Interviewer: The target is a response regulator receiver domain-containing protein from Dyadobacter: MKIPPFEVAIVDDNALVRHATRYMLSNNNINIAFEAENGQDCIEKMQQSSQKPDIIVLDMEMPIMTGFQAAVILKKNWPLTKIIAFSGRDDSESIRDILAAGADFFLSKHSEPAAFISLVRSASGLV

The starting binder is a nanobody: QVQLVESGGGSVQAGGSLRLSCAASGSTSDIIFMAWFRQAPGKGREGVAVIAGRAQYRDAVKGRFTISQDNAKNTLYLQMNSLKPEDTAMYYCAAVGSGDVYAVGLPPELYQYWGQGTQVTVSS

Predicted structure:
Amino acid sequence: MKIPPFEVAIVDDNALVRHATRYMLSNNNINIAFEAENGQDCIEKMQQSSQKPDIIVLDMEMPIMTGFQAAVILKKNWPLTKIIAFSGRDDSESIRDILAAGADFFLSKHSEPAAFISLVRSASGLV
Amino acid sequence: QVQLVESGGGSVQAGGSLRLSCAASGSTSDIIFMAWFRQAPGKGREGVAVIAGRAQYRDAVKGRFTISQDNAKNTLYLQMNSLKPEDTAMYYCAAVGSGDVYAVGLPPELYQYWGQGTQVTVSS
């Protein structure tokens, strides 16, 4: 019996980070729902999609609409979608602020690839 | 150096409630966040709930379990309501200290400190 598929959206303004994230997910057989370049782009794609992603990997510092602003909107409108905040700011205060904004989990941009994949799979509920 | 000691486990019939406690001692000012894990026989250790700013839960326990913490007493709690036989497991308290935070979530490999566990058994 196959593990039920789940889908991940990647939201980050940095094209190199999006590429690296896409590569890691694909190499681990994790489907990608969409990619977005900022919070506004993410919200528009969520509104247009008939099937919502299970997880959004959300950069916290983006132009146009920050990850903090996006997390509030996403949690209000699509509360079943899990949000993994993805941030280079990983001090204790930043982590607490990020989670308080509505992110379900946190991942440092300094993390090892194994931690990234483990967190994504855990967040999907398929661990 | 942080030491974690769980208590409050026991046997209960399905539909019942239990409250687990985890007392932290030692270098407790170094703790960044804490979580509850569980392990059923022959299975891997799985995250149940984590508290770091907000509480986060695995889907299977959401709405039934509540994680909370009393910082003045360095104590973590897990209130478990509407217990099911599937909740039968050894329950562990876990923590992450300062200087090693790369993720906050339910994977057990994120955690540095572990208690000895307390058994919860839920009968039909």
């Amino acid at each position: 019996m196959k593990i039920p598929p789940f889908e991940v959206a990647i939201v980050d303004d940095n094209a190199l980070v999006r590429h690296a994230t896409r590569y890691m997910l694909s190499n681990n057989n994790i489907n990608i729902a969409f990619e977005a370049e900022n919070g506004q782009d993410c919200i528009e794609k969520m509104q247009q999609s008939s099937q919502k992603p299970d997880i959004i990997v959300l950069d916290m510092e983006m132009p146009i609409m920050t990850g903090f602003q996006a997390a509030v909107i996403l949690k209000k409108n699509w509360p079943l979608t899990k949000i993994i905040a993805f941030s280079g700011r990983d001090d204790s205060e930043s982590i607490r602020d990020i989670l308080a904004a509505g992110a379900d989990f946190f991942l440092s941009k300094h993390s090892e690839p194994a931690a990234f994949i483990s967190l994504v799979r855990s967040a999907s509920g398929l661990v | 150096q942080v030491q974690l000691v769980e208590s409050g486990g026991g046997s209960v019939q399905a539909g019942g409630s239990l409250r687990l406690s985890c007392a932290a001692s030692g270098s407790t000012s170094d703790i960044i966040f804490m979580a509850w894990f569980r392990q059923a026989p022959g299975k891997g250790r799985e995250g149940v709930a984590v508290i770091a700013g907000r509480a986060q839960y695995r889907d299977a326990v959401k709405g039934r379990f509540t994680i909370s913490q009393d910082n003045a007493k360095n104590t973590l709690y897990l209130q478990m309501n509407s217990l099911k036989p599937e909740d039968t497991a050894m329950y562990y308290c876990a923590a992450v200290g300062s200087g090693d935070v790369y993720a906050v979530g339910l994977p057990p490999e994120l955690y540095q400190y572990w208690g000895q566990g307390t058994q919860v058994t839920v009968s039909s």

How does it sit?

Designer: The structures and binding effects here are predictions, so experiments could disagree. Numbering runs sequentially along each chain, without an antibody scheme.

In CDR3, Y102 and V104 form backbone hydrogen bonds with S108 and F106 on a target strand, while V101 and P107 lie against flanking helices. In CDR2, Q56 rests on target D104 and F105, and D59 makes a salt bridge with target K82.

Interviewer: Tell me if A103→L/V104→I compromises binding.

Designer: Yes, severely, the prediction says. Originally A103 touches target L107, and V104 fits against target L99 and F106. With both enlarged, no reliable pose emerges. Space along the strand may be tight, but neither change can be blamed alone.

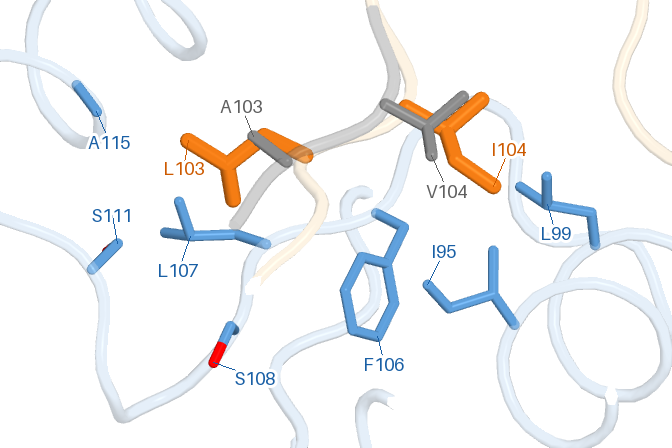
A103→L/V104→I laid onto the earlier pose near target F106 and L107, with old side chains gray, new ones orange and target residues blue. Here and below, any dashes link polar atoms that lie close in one sampled model; some don't hold up in repeat predictions, and the text doesn't count them.

Interviewer: Suppose Q56→W were introduced. What would happen to binding?

Designer: It would probably weaken. The glutamine's contacts with target D104 and F105 give way to an uncertain placement, perhaps because this CDR2 cannot readily accommodate a large ring.

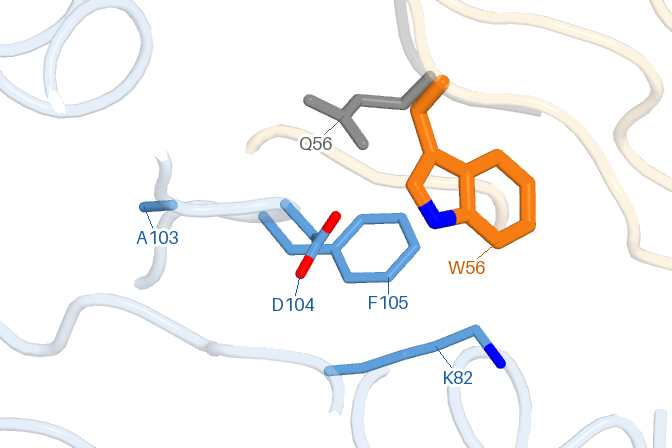
Q56→W beside target K82, D104 and F105.

Interviewer: Is V101→F/V104→T likely to strengthen binding?

Designer: No, it probably weakens it. The valines cover target I95, L99 and F106, and the new design has no dependable pose. Either the added bulk or threonine's hydroxyl could disturb that nonpolar fit.

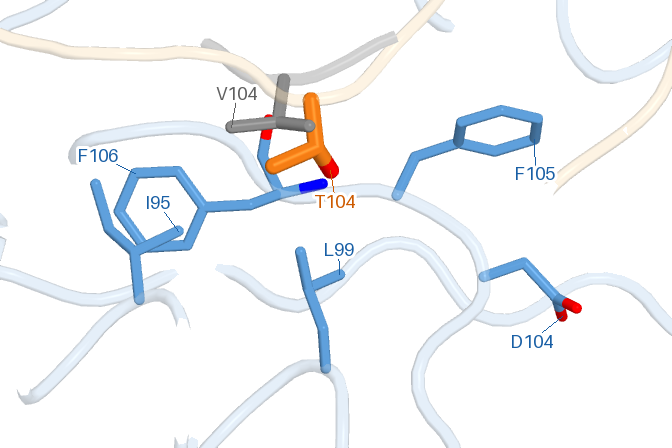
V104→T laid onto the earlier pose near target I95, L99 and F106.

Interviewer: Relative to the best design so far, is Y102→L tighter or looser?

Designer: Neither; predicted affinity is about the same. Leucine keeps the backbone bond to target S108 and the contacts with S108, H110 and S111, so the aromatic ring seems dispensable. The starting design stays.

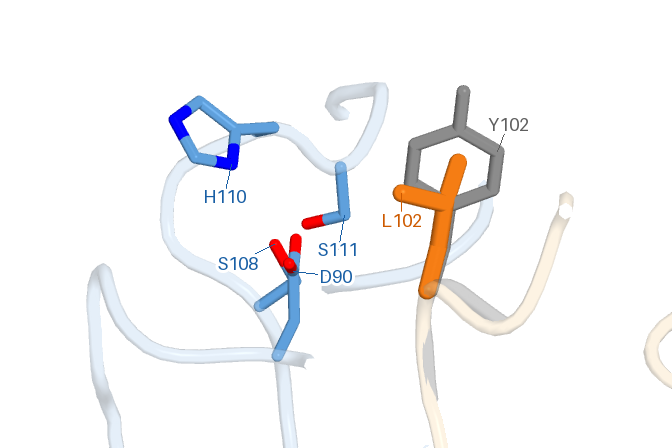
Y102→L beside target S108, H110 and S111.

Interviewer: Up, down, or flat: binding after G105→I?

Designer: Far down, as modelled. This CDR3 glycine only grazes target F105 and L119, yet isoleucine leaves the binder without a convincing placement. The loop may need glycine's small size or backbone freedom.

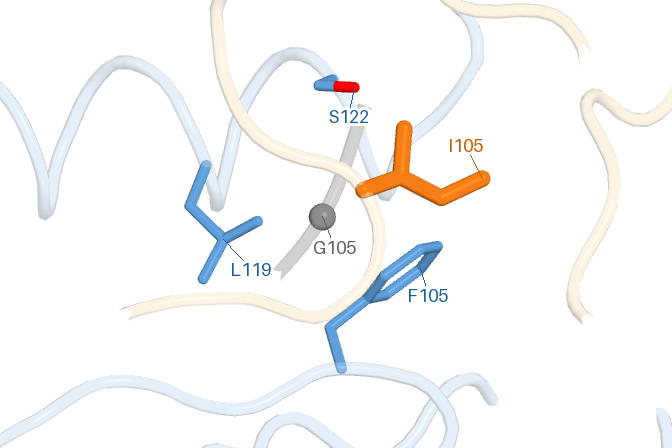
G105→I laid onto the earlier pose near target F105, L119 and S122.

Interviewer: Tell me if V104→D compromises binding.

Designer: Yes, it is predicted to. Valine lies against target L99 and F106, whereas aspartate gives no trustworthy pose. Burying a charge against those hydrophobic side chains would likely be costly.

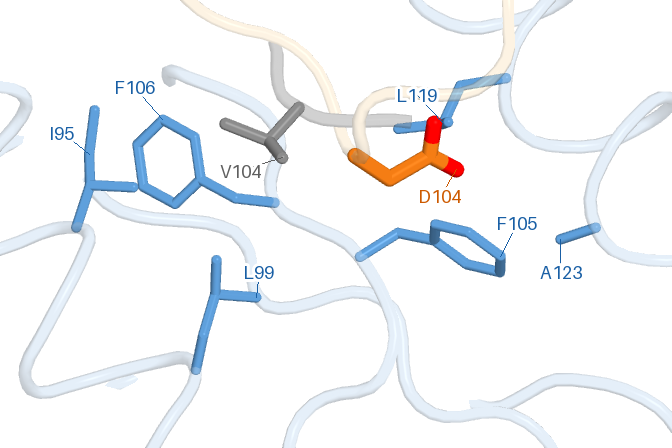
V104→D laid onto the earlier pose near target L99 and F106.

Interviewer: Suppose the binder carried Y102→M. What then?

Designer: Binding would likely improve, making this the best design so far. Flexible methionine keeps the backbone bond to target S108 but loses tyrosine's packing against S108, H110 and S111, so the contacts don't explain the gain. M102 carries forward.

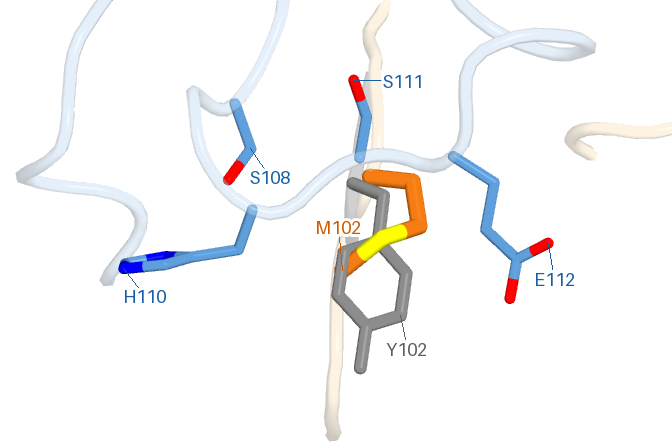
Y102→M beside target S108, H110 and S111.

Interviewer: Is G53→N likely to strengthen binding?

Designer: No, weaker binding is expected. This CDR2 glycine has no stable contact, while asparagine reaches target L99 and A100. However, binder R54 now sits near target K75, and repulsion between those positive charges may outweigh the new packing.

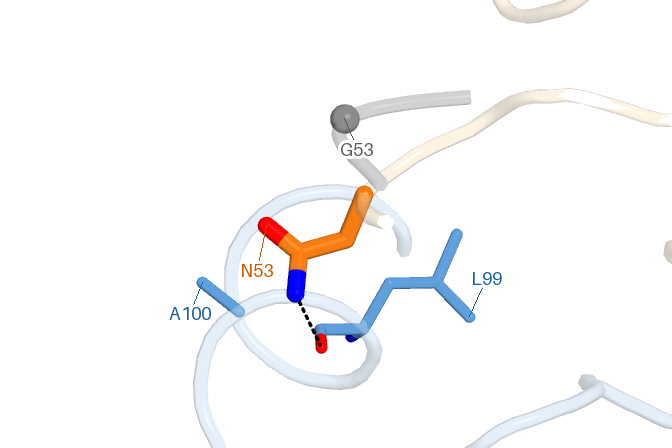
G53→N beside target L99 and A100.

Interviewer: Against the best design so far, is A52→I tighter or looser?

Designer: Much looser, by prediction. The CDR2 alanine just brushes target L99, and with isoleucine the pose becomes uncertain. A branched side chain may crowd the loop.

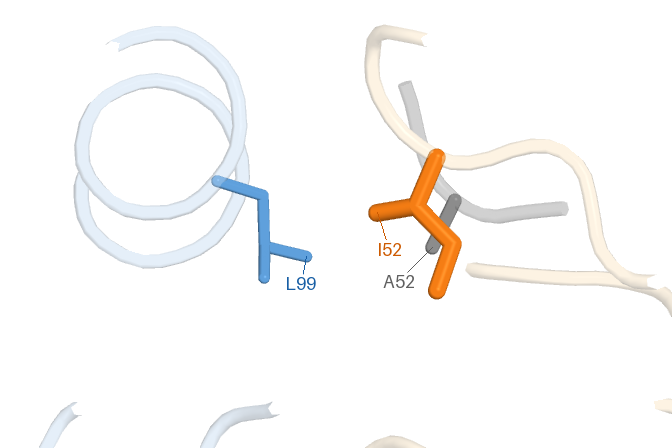
A52→I beside target L99.

Interviewer: Up, down, or flat: Q56→W, now with M102 present?

Designer: Down, as computed. Tryptophan keeps glutamine's contacts with target D104 and F105, including a hydrogen bond to D104, and adds K82, L126 and V127. The pose shifts, and binder S29 and I31 gain backbone bonds to target R96.

The cost may lie elsewhere. Binder R54 loses its bond to target G102 and approaches K75. Binder D59 loses its salt bridge, and V104 leaves target L99.

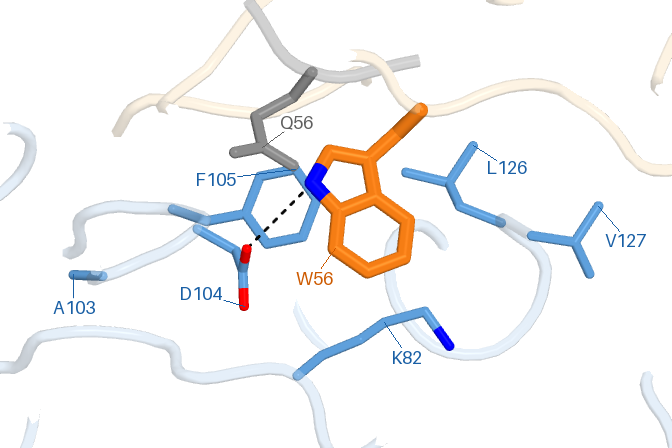
Q56→W among target K82, D104, F105, L126 and V127.

Interviewer: Tell me if Q56→W/L106→I compromises binding.

Designer: Yes, predicted binding falls. Beforehand, Q56 bonds to target D104 and CDR3's L106 skims target F105 and S122; afterward, no pose is reliable. Tryptophan alone is already unfavorable here, so this says little about isoleucine.

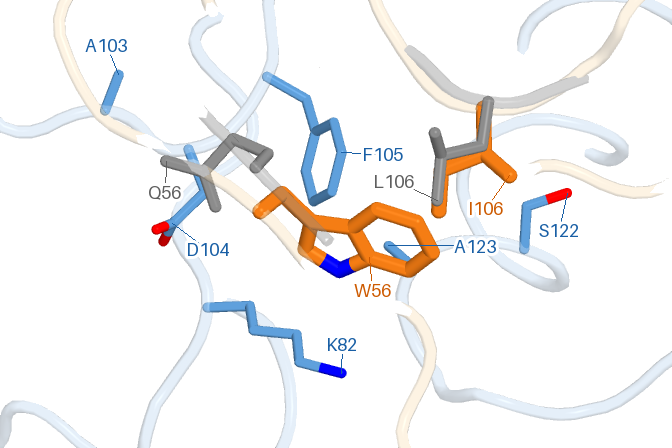
Q56→W/L106→I near target D104, F105 and S122.

Interviewer: Suppose G105→F were introduced. What would happen?

Designer: Binding would probably weaken sharply. Where glycine lightly touches target F105 and L119, phenylalanine yields no credible placement. As with isoleucine, the loop may lack the room or flexibility for it.

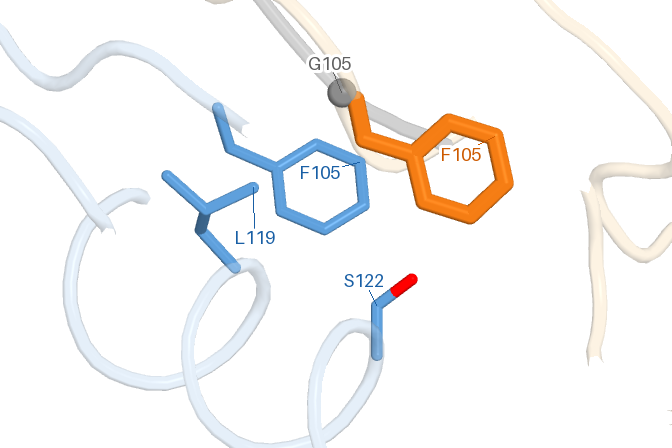
G105→F laid onto the earlier pose near target F105, L119 and S122.

Interviewer: Is G53→N/Q56→W likely to strengthen binding?

Designer: Yes, by a large predicted margin. Where glycine had no steady partner, N53 touches target K75 and hydrogen-bonds to the backbone of L99 and A100. W56 retains the bond to target D104 and spreads over L80, K82, F105, L126 and V127.

The pose shifts, bringing binder F33 and V50 onto target F105 and giving binder S29 a backbone bond to target R96. Binder D59's salt bridge goes, as do R54's bond to target G102 and V104's contact with target L99. Each change alone is unfavorable, so asparagine may anchor the pose that suits tryptophan. Both carry forward with M102.

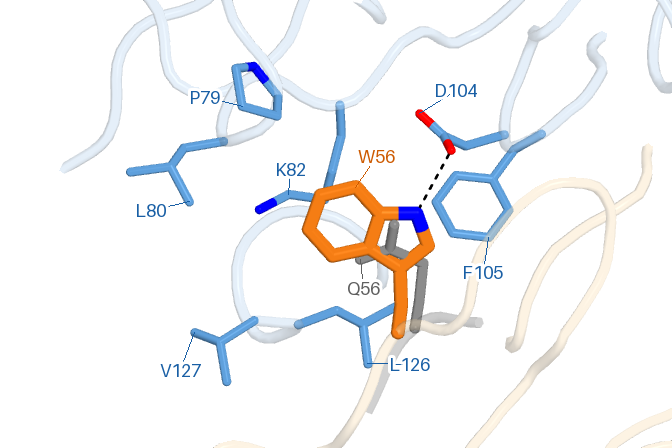
Q56→W with the old binder laid onto the new pose, near target L80, K82, D104, L126 and V127.

Interviewer: Relative to that design, is I32→L tighter or looser?

Designer: Looser, as modelled. This CDR1 residue trades contact with target S92 for I95 and R96. That doesn't obviously explain the loss, though isoleucine's branching may suit the loop better.

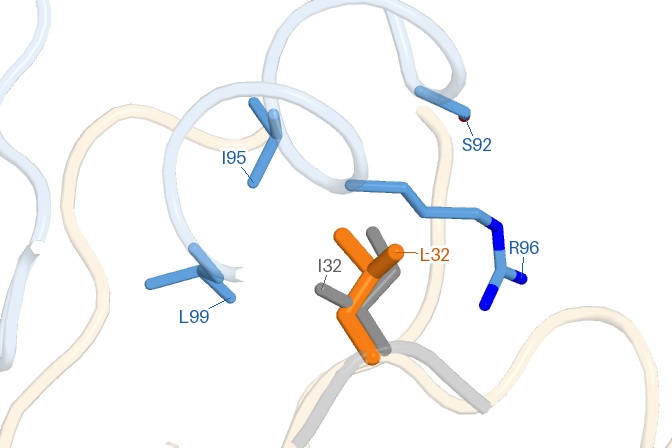
I32→L beside target S92, I95 and R96.

Interviewer: Up, down, or flat: binding after A103→H?

Designer: Steeply down, in the prediction. Alanine now only grazes target F106 and L107, while histidine presses against L107 and A115. Binder N53 gains target L99, but V50 loses target F105, and W56 loses target L80 and its bond to D104. Bulk in CDR3 may pry CDR2 out of position.

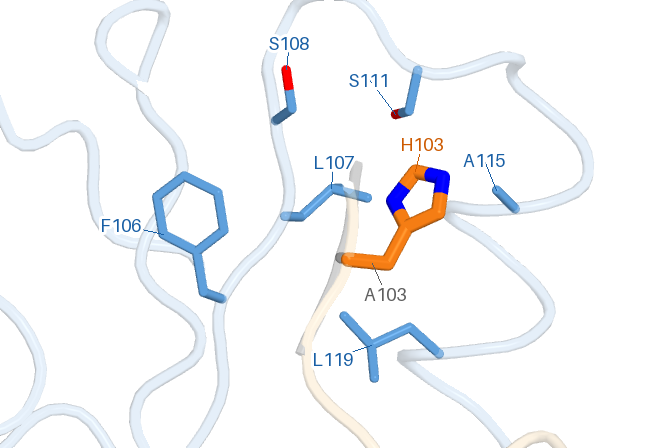
A103→H beside target F106, L107 and A115.

Interviewer: Tell me if R54→M compromises binding.

Designer: Yes, a large loss is expected. In the best design so far, this CDR2 arginine bonds to the backbone of target P79 and T81 and forms a salt bridge with D104. Methionine can supply neither interaction, which may be why no clear pose remains.

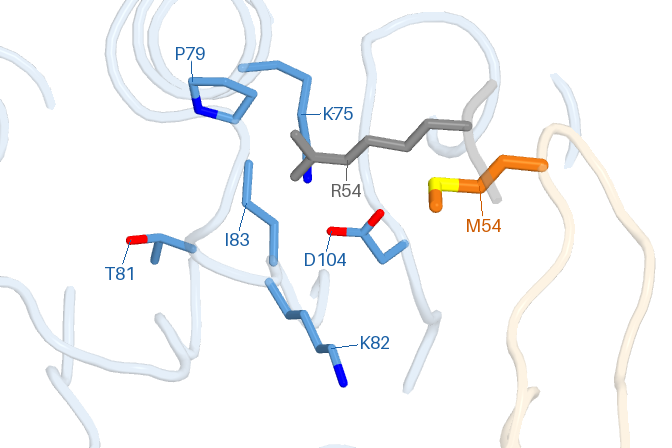
R54→M near target P79, T81 and D104.

Interviewer: Suppose L106→I were introduced by itself. What would happen?

Designer: Binding would likely improve. Leucine touches target L126, while isoleucine reaches both S122 and L126. Branching nearer the backbone may fit this helix end better, enough to offset binder E109's lost hydrogen bond to target S118. I106 is kept.

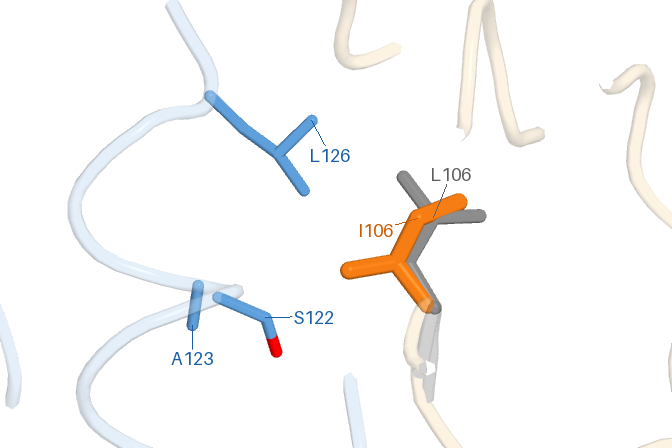
L106→I beside target S122, A123 and L126.

Interviewer: Against the best design so far, is M102→F/V104→F tighter or looser?

Designer: Far looser, by prediction. M102 and V104 hold the target strand at S108 and F106, and with two phenylalanines there is no dependable pose. Since position 102 earlier accommodates tyrosine, crowding at 104 is plausible, but neither change is isolated.

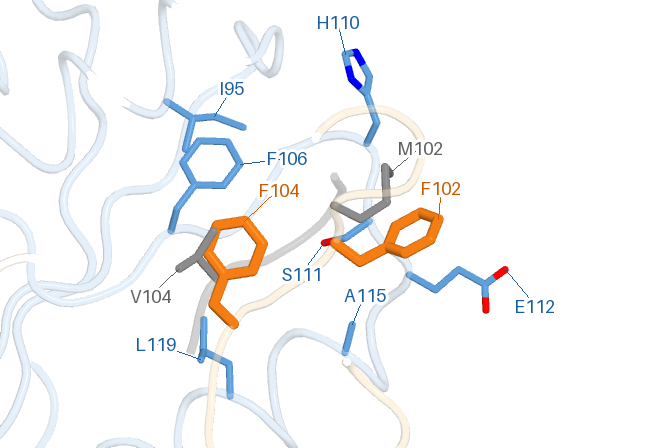
M102→F/V104→F laid onto the earlier pose near target F106, H110 and S111.

Interviewer: Which design is best overall?

Designer: The one with G53→N/Q56→W/Y102→M/L106→I. It is predicted to bind far better than the start, with a confidently modelled interface. Its sequence is: QVQLVESGGGSVQAGGSLRLSCAASGSTSDIIFMAWFRQAPGKGREGVAVIANRAWYRDAVKGRFTISQDNAKNTLYLQMNSLKPEDTAMYYCAAVGSGDVMAVGIPPELYQYWGQGTQVTVSS

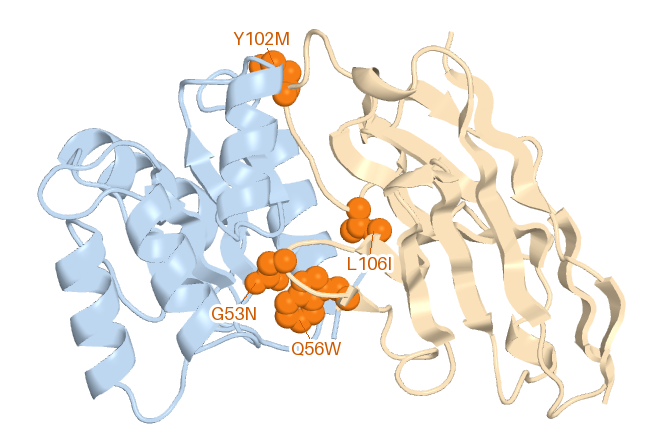
The final complex, with the target pale blue, the binder pale orange and side chains differing from the start as orange spheres.

Interviewer: What does this target want from a binder?

Designer: The predictions favor a CDR3 whose positions 102 and 104 pair with the target backbone at S108 and F106. Methionine suits binder position 102 and valine 104, with small residues at 103 and 105. Nonpolar side chains cover the flanks: V101 on target I95, I106 on target S122 and L126, and P107 on target L119 and S122. In CDR1, isoleucine is preferred to leucine at 32.

In CDR2, they favor polar N53 together with broad, aromatic W56, gathered around target D104. Arginine is preferred to methionine at 54, although it isn't among the final design's main contacts. They argue against bulk at binder positions 52, 103 and 105, a negative charge at 104, and either N53 or W56 without the other.